Mutating a nanobody against an Enterococcus YozE protein

The target is a YozE SAM-like domain-containing protein from Enterococcus.

Target sequence: MQFKEFQEWLETNSTSKEVFLSKWSESQAEKNKKRQPKKRWDEKKVLRSGTEEWKRAVTGAYEKIKAQKGVPKFNGYQIWTDFIDEIGFVEMFDDSINELEFE

Starting nanobody, with both chains numbered sequentially: QLQLVETGGGLVKPGGSLRLSCVVSGFDVNLHQMAWVRQAPGKELEWVSSIAAFLGKTYYEDSVKGRFTISTDNAKNTLYLQMSSLKPEDTAVYYCARGRVSRGGIRADHWGQGTQVTVSS

Predicted structure:
């Protein structure tokens, strides 16, 4: 699969994006308490940065699966989705996001 | 067939260092949550550290934070625990584990046989 195809597939087959962004928002709210008032992040900046952090997490997963399966010219979707199902990746990814802690 | 094999345990003086290795076959350590769990004599299993390499996240039990480092080697399919500033309280059998292993519980689906770490004067 190509990255955009994988990201869309993962976001459709997992509810973890919402959990991730919620945890990011909570982490930034705690950091805002320690920031000087004029340096605090507003809601738009929190969402934008959270979306960027989510894309980094998806990229990490993408690169690890790509290391195992490559980017085949043919049947890439089926090859990747079969592998992901075989190893139970979505459940493990969701569990890892549910236990995620930001610094 | 899945295998996890720990090595690198031994006897070390307080303040010393050891690196534990867990060589894995049958799956990719970078596509699963991995952990180190220890059991001191007469005590229950204690979670030590976890890594979700596909998220770039590592977690540590409070008493080892700053002294222990968990990592993976992509080329060797190996999980590591670098231990430094070792204390007698770190004496235990150390297990490599795959699965949901964290502060909230130890729910591993695969285990190694363990390696003994002894910290003594």
């Amino acid at each position: 699969m190509q990255f955009k195809e994988f990201q869309e597939w993962l976001e459709t087959n997992s509810t973890s994006k919402e959990v991730f962004l919620s945890k990011w928002s909570e982490s930034q709210a705690e950091k805002n308490k320690k920031r000087q008032p004029k340096k605090r992040w507003d809601e738009k900046k929190v969402l934008r940065s959270g979306t960027e952090e989510w894309k980094r997490a998806v990229t990490g997963a993408y690169e690890k699966i790509k290391a195992q399966k490559g980017v085949p010219k043919f049947n890439g979707y089926q090859i990747w989705t079969d592998f992901i199902d075989e190893i139970g990746f979505v459940e493990m990814f969701d569990d890892s996001i549910n236990e995620l802690e930001f610094e | 067939q899945l295998q996890l094999v720990e090595t690198g345990g031994g006897l070390v003086k307080p303040g010393g260092s050891l690196r534990l290795s867990c060589v894995v076959s049958g799956f990719d350590v970078n596509l699963h949550q991995m952990a180190w769990v220890r059991q001191a004599p007469g005590k229950e299993l204690e979670w030590v550290s976890s890594i979700a390499a596909f998220l770039g996240k590592t977690y540590y039990e409070d008493s080892v934070k700053g002294r222990f480092t968990i990592s993976t080697d992509n080329a060797k399919n190996t999980l590591y625990l670098q231990m430094s500033s070792l204390k007698p309280e770190d004496t235990a059998v150390y297990y490599c584990a795959r699965g949901r292993v964290s502060r909230g519980g130890i729910r591993a689906d695969h285990w190694g046989q363990g390696t003994q770490v002894t910290v003594s004067s």

All structures and outcomes here are a structural model's predictions, not measurements.

Q: Good or bad for binding: A53→E/Y59→R/R100→N in the binder?

A: Bad, and by a wide predicted margin. In the starting design, A53 and Y59 only graze the target, while R100 in CDR3 forms salt bridges with target D95 and E99. Neutral asparagine cannot pair charges that way, but the variant has no reliable modelled pose, so the cause stays open. The starting sequence remains our working design.

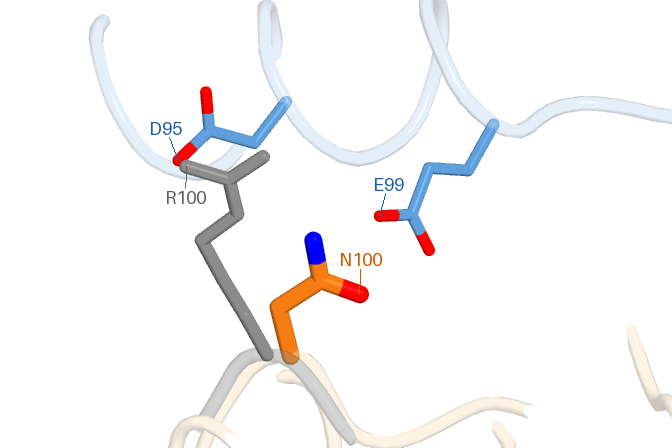
R100→N near target D95 and E99, with the variant laid onto the earlier pose, the old side chain gray, the new one orange and target residues blue. These views use one predicted model apiece and draw its polar contacts as dashes; only those that persist from model to model count as bonds in the text.

Q: How would you characterise the effect of D28→H/F54→S/Y59→V on binding?

A: Unfavourable: predicted binding suffers greatly. Binder D28 normally hydrogen-bonds to target Q68, and F54 in CDR2 rests against target F89, M92, F93 and S96, a mostly hydrophobic helical patch. A small, polar serine would probably cover it poorly, though the model cannot place this variant with confidence.

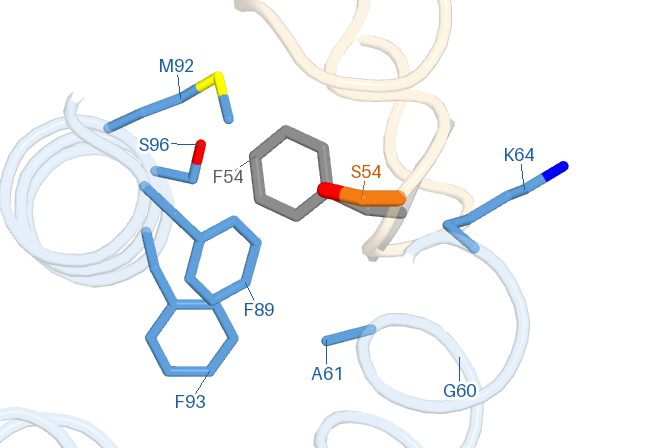
F54→S among target residues including F89, M92, F93 and S96.

Q: After A52→G/G104→R/D109→L, does binding go down?

A: Yes, it is predicted to go down sharply, and no dependable pose emerges. Binder A52 only brushes target S96, and neither G104 nor D109 in CDR3 has a lasting target contact, so the contacts do not explain the loss.

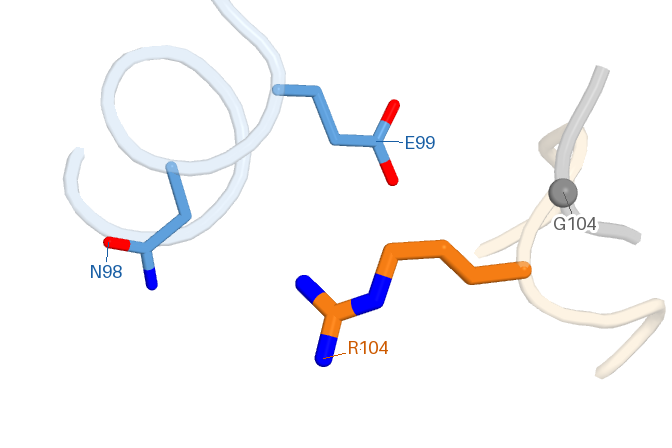
G104→R with target N98 and E99.

Q: Any binding penalty from R100→S?

A: Essentially none is predicted, and no bonus either. The salt bridges to target D95 and E99 give way to a serine hydrogen bond to E99. Meanwhile binder R103 pairs with target E101, and binder Y59 settles against target L100. These contacts may compensate, or the original bridges may be worth little, as is common where water competes for charges. The working design keeps R100.

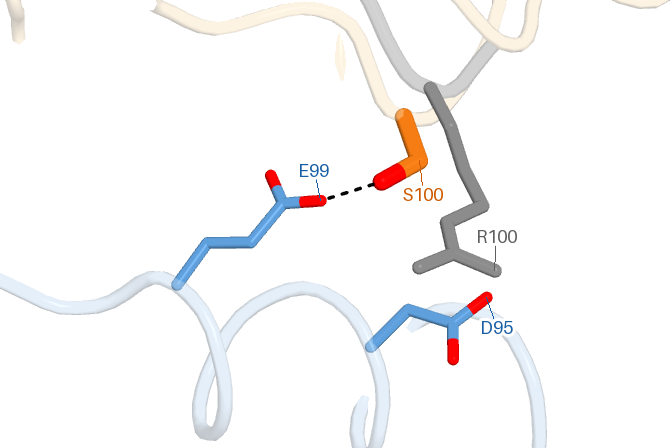
R100→S beside target D95 and E99.

Q: What consequence does F54→L/L55→Y/S102→G have for binding?

A: Predicted binding becomes much weaker. The pose shifts, and Y55 lies against target K64, F89, M92 and F93, taking over much of the old F54 site. L54 reaches only target K64 and F89 and lacks the backbone hydrogen bond that F54 makes to target A61. Binder D28 also leaves target Q68, while S102 has little contact to lose. The missing ring at 54 is a plausible cause, but it is not tested alone.

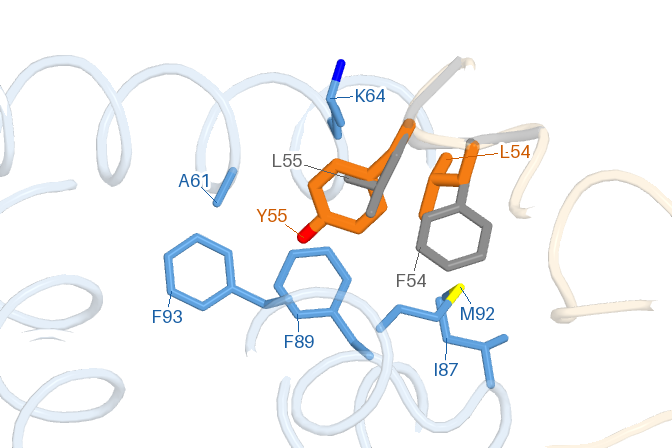
F54→L/L55→Y near target K64, F89, M92 and F93, with the old binder laid onto the new pose.

Q: Good or bad for binding: N30→D/A52→H/R100→F?

A: Bad, with a large predicted loss. D30 still lies against target K64, H52 meets target L100, and F100 touches target E99 without arginine's salt bridges. The binder shifts, separating its D28 from target Q68 and its L31 from target F83. Since serine is tolerated at 100, lost charge alone is an unlikely explanation; the new rings may be pushing CDR1 out of place.

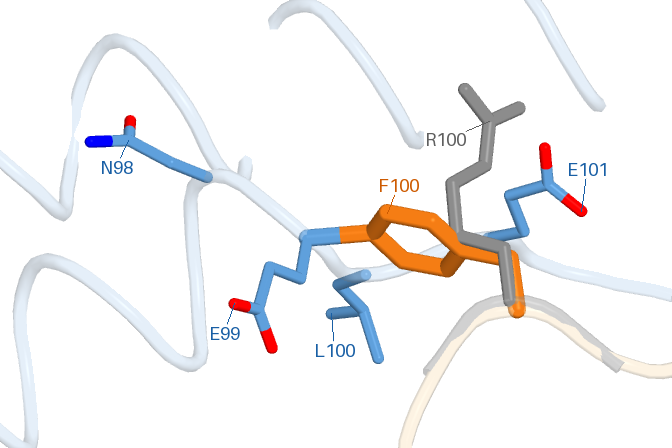
R100→F near target N98, E99, L100 and E101, with the old binder laid onto the new pose.

Q: How would you characterise the effect of L31→I/F54→H/L55→I?

A: Unfavourable: modelled binding suffers badly. I55 keeps leucine's contacts, but I31 loses target K64 and F83. H54 retains the backbone bond to target A61 and adds a hydrogen bond to target S96, yet gives up F89 and M92 on the target. Binder Q33 loses its own bond to S96. The pattern suggests that a new polar contact does not repay lost hydrophobic packing here.

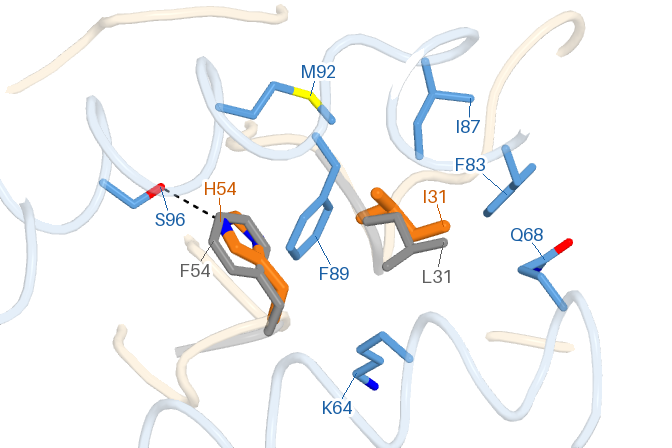
L31→I/F54→H with target residues including K64, F83, F89, M92 and S96.

Q: Does binding drop after F54→N/L55→W/R100→K?

A: Yes, it drops steeply in the prediction. Lysine preserves the charge at 100, but asparagine removes the ring at 54, and tryptophan adds bulk where L55 fits against target F93, S96 and I97. Either CDR2 mutation could spoil that fit; without a trustworthy pose, we cannot tell.

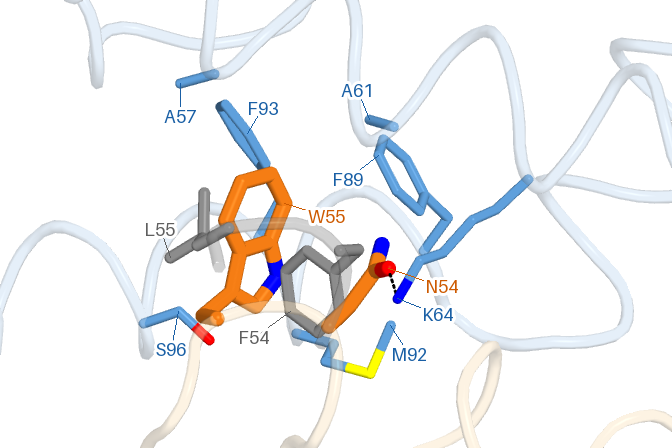
F54→N/L55→W with target residues including F89, M92, F93 and S96.

Q: Any binding penalty from N30→S?

A: Yes, a clear predicted penalty. Serine touches target K64 just as asparagine does. The differences lie elsewhere: binder F54 loses target M92, while binder Y59 gains target L100. Shortening this CDR1 side chain may disturb how CDR2 sits, though the local contact does not show how. N30 stays.

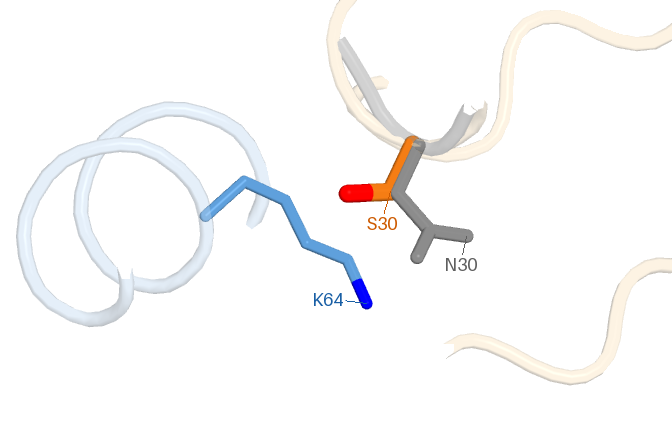
N30→S beside target K64.

Q: What consequence does L55→F have for binding?

A: Predicted binding becomes stronger, and this variant becomes the working design. Leucine contacts target F93, S96 and I97; in a shifted pose, phenylalanine contacts target K64, F89, M92 and F93. Binder H32 now reaches target I87, and binder Q33 and A52 close on target M92, although D28 and N30 lose their partners. A nonpolar ring probably suits these aromatic and methionine side chains. The earlier Y55 touches the same residues, so that variant's poor showing may come from its hydroxyl or its accompanying mutations.

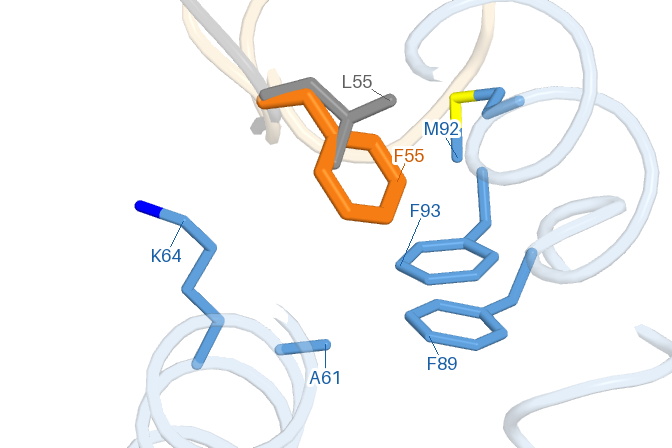
L55→F near target K64, F89, M92 and F93, with the old binder laid onto the new pose.

Q: Good or bad for binding: A52→Y/F55→L/V101→A?

A: Good: predicted binding improves, and all three mutations enter the working design. The pose moves again, returning L55 to target F93, S96 and I97, and binder D28 and N30 to target Q68 and K64. Where A52 meets target M92, Y52 leans on target S96. With leucine restored, only Y52 and A101 distinguish this variant from the start. Tyrosine's added surface is the likelier contributor, since neither residue at 101 keeps a target contact, but the two are not separated.

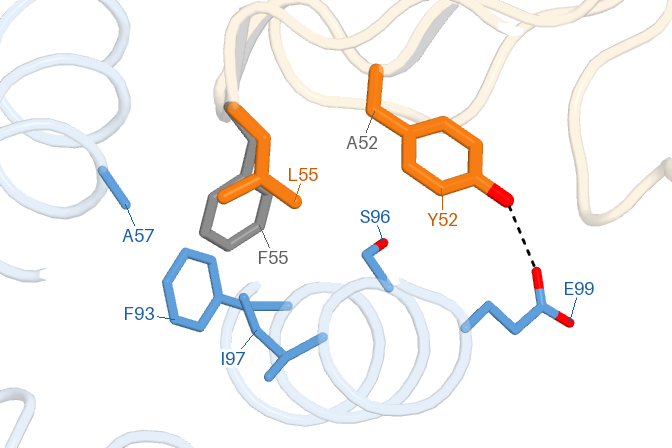
A52→Y/F55→L near target F93, S96 and I97, with the old binder laid onto the new pose.

Q: How would you characterise the effect of H32→F/Q33→P/A53→S?

A: Favourable: predicted binding improves, and the working design takes all three. H32 hardly reaches the target, whereas F32 lies against target E86 and I87. P33 keeps contact with target M92 but sheds glutamine's hydrogen bonds to target D95 and S96, and S53 has no stable partner. As the pose shifts, binder L31 replaces D28 against target Q68, and binder Y52 meets target M92 and hydrogen-bonds to D95. A more hydrophobic CDR1, perhaps stiffened by proline, may favour this arrangement, though no single mutation can claim the gain.

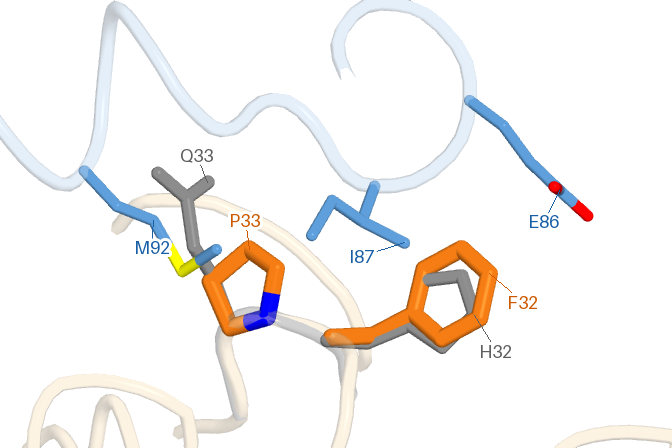
H32→F/Q33→P near target E86, I87 and M92, with the old binder laid onto the new pose.

Q: After Y52→N/K57→E/Y59→R, does binding go down?

A: Yes, predicted binding goes down a long way. N52 still touches target M92 but loses D95, and binder F54 slips off target Q68. E57 and R59 keep their respective target partners, S96 and E99, with E57 adding a hydrogen bond, and binder R100 gains a salt bridge to target E91. Losing tyrosine's reach may outweigh those gains, and glutamate may be unwelcome beside such an acidic helix.

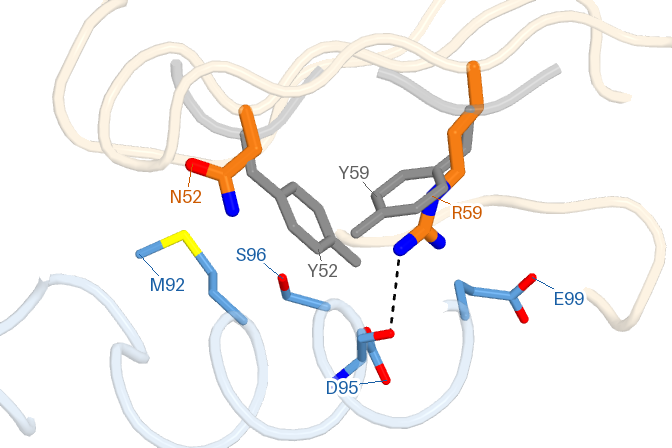
Y52→N/Y59→R with target M92, D95, S96 and E99.

Q: Any binding penalty from P33→Q/Y52→A/G104→R?

A: Yes, a heavy predicted penalty. A52 loses tyrosine's hold on target M92 and D95, and Q33 only skims the surface. In the altered pose, binder F32 leaves target E86 and I87, while binder D28 returns to target Q68. R104 forms a salt bridge with target E99, apparently too little to compensate. F32 itself is unchanged, which suggests that its packing depends on how other residues seat the binder.

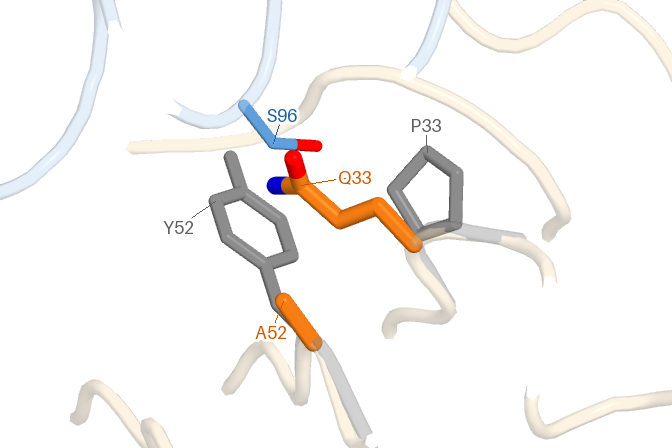
P33→Q/Y52→A near target S96, with the old binder laid onto the new pose.

Q: What consequence does F32→K/Y52→I/F54→Y have for binding?

A: Binding is predicted to become far weaker. In the working design, F54 nestles among target K64, I65, Q68, F83, I87, F89 and M92. The pose shifts, and Y54 instead lies by target F89, M92, F93 and S96, hydrogen-bonding to S96 and the backbone of A61. K32 trades ring packing for a hydrogen bond to the backbone of target I87, and I52 is almost out of contact. The largely nonpolar F54 site may not accommodate a hydroxyl, but all three mutations could contribute.

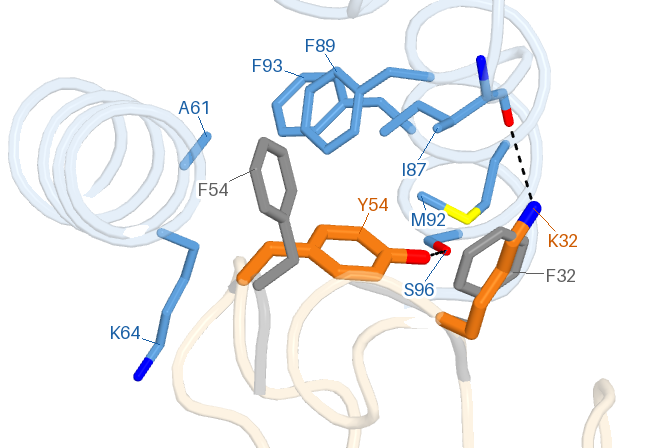
F32→K/F54→Y near target I87, F89, M92 and S96, with the old binder laid onto the new pose.

Q: Good or bad for binding: Y52→W?

A: Bad: predicted binding is plainly weaker, so Y52 stays. Tryptophan keeps target M92 and adds F89, but loses both the packing and the hydrogen bond with target D95. Binder F54 also loses target Q68, and binder L55 loses target M92. This lone mutation suggests that an aromatic ring is not enough at 52: tyrosine seems to put its hydroxyl within reach of the carboxylate without crowding its neighbours.

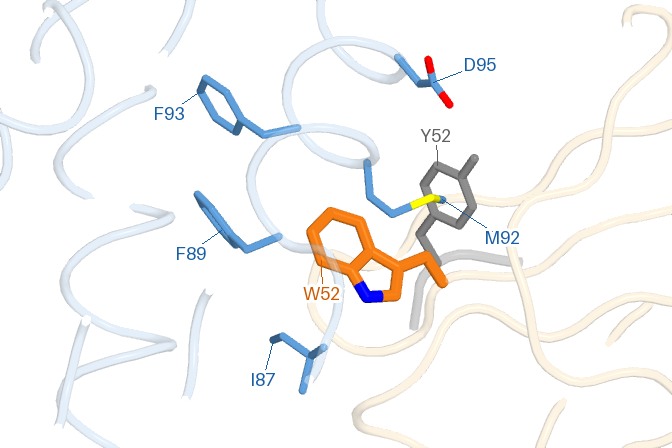
Y52→W with target I87, F89, M92, F93 and D95.

The best design overall carries H32→F/Q33→P/A52→Y/A53→S/V101→A. It is predicted to bind far better than the start, and its interface is modelled with confidence.

Final sequence: QLQLVETGGGLVKPGGSLRLSCVVSGFDVNLFPMAWVRQAPGKELEWVSSIYSFLGKTYYEDSVKGRFTISTDNAKNTLYLQMSSLKPEDTAVYYCARGRASRGGIRADHWGQGTQVTVSS

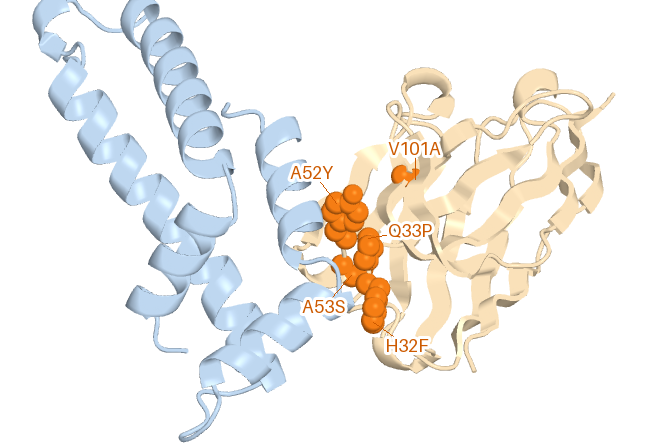
The final complex, with the target pale blue, the binder pale orange and side chains that differ from the start as orange spheres.

What does this target want from a binder? The predictions favour hydrophobic cover from CDR1 and CDR2 over the helical surface around target F83, I87, F89 and M92. Binder F54 is the centrepiece, supported by L31 and L55, with F32 against target E86 and I87 and P33 against target M92. At binder position 52 they favour tyrosine, which both rests on target M92 and hydrogen-bonds to target D95.

Around this core, binder K57 and Y59 meet target S96 and E99, and binder R100 pairs with target D95. That charge appears negotiable, since serine does about as well in the starting design, and extra salt bridges do not rescue variants that lose core packing.

The predictions argue against tryptophan at binder position 52 and, in the starting design, serine at 30, each tested alone. They also discourage shrinking Y52 or replacing F54 with something smaller or more polar, although those mutations always come with others. Because the modelled pose moves readily, each side chain is best judged by what happens to the whole hydrophobic patch as well as by its own contacts.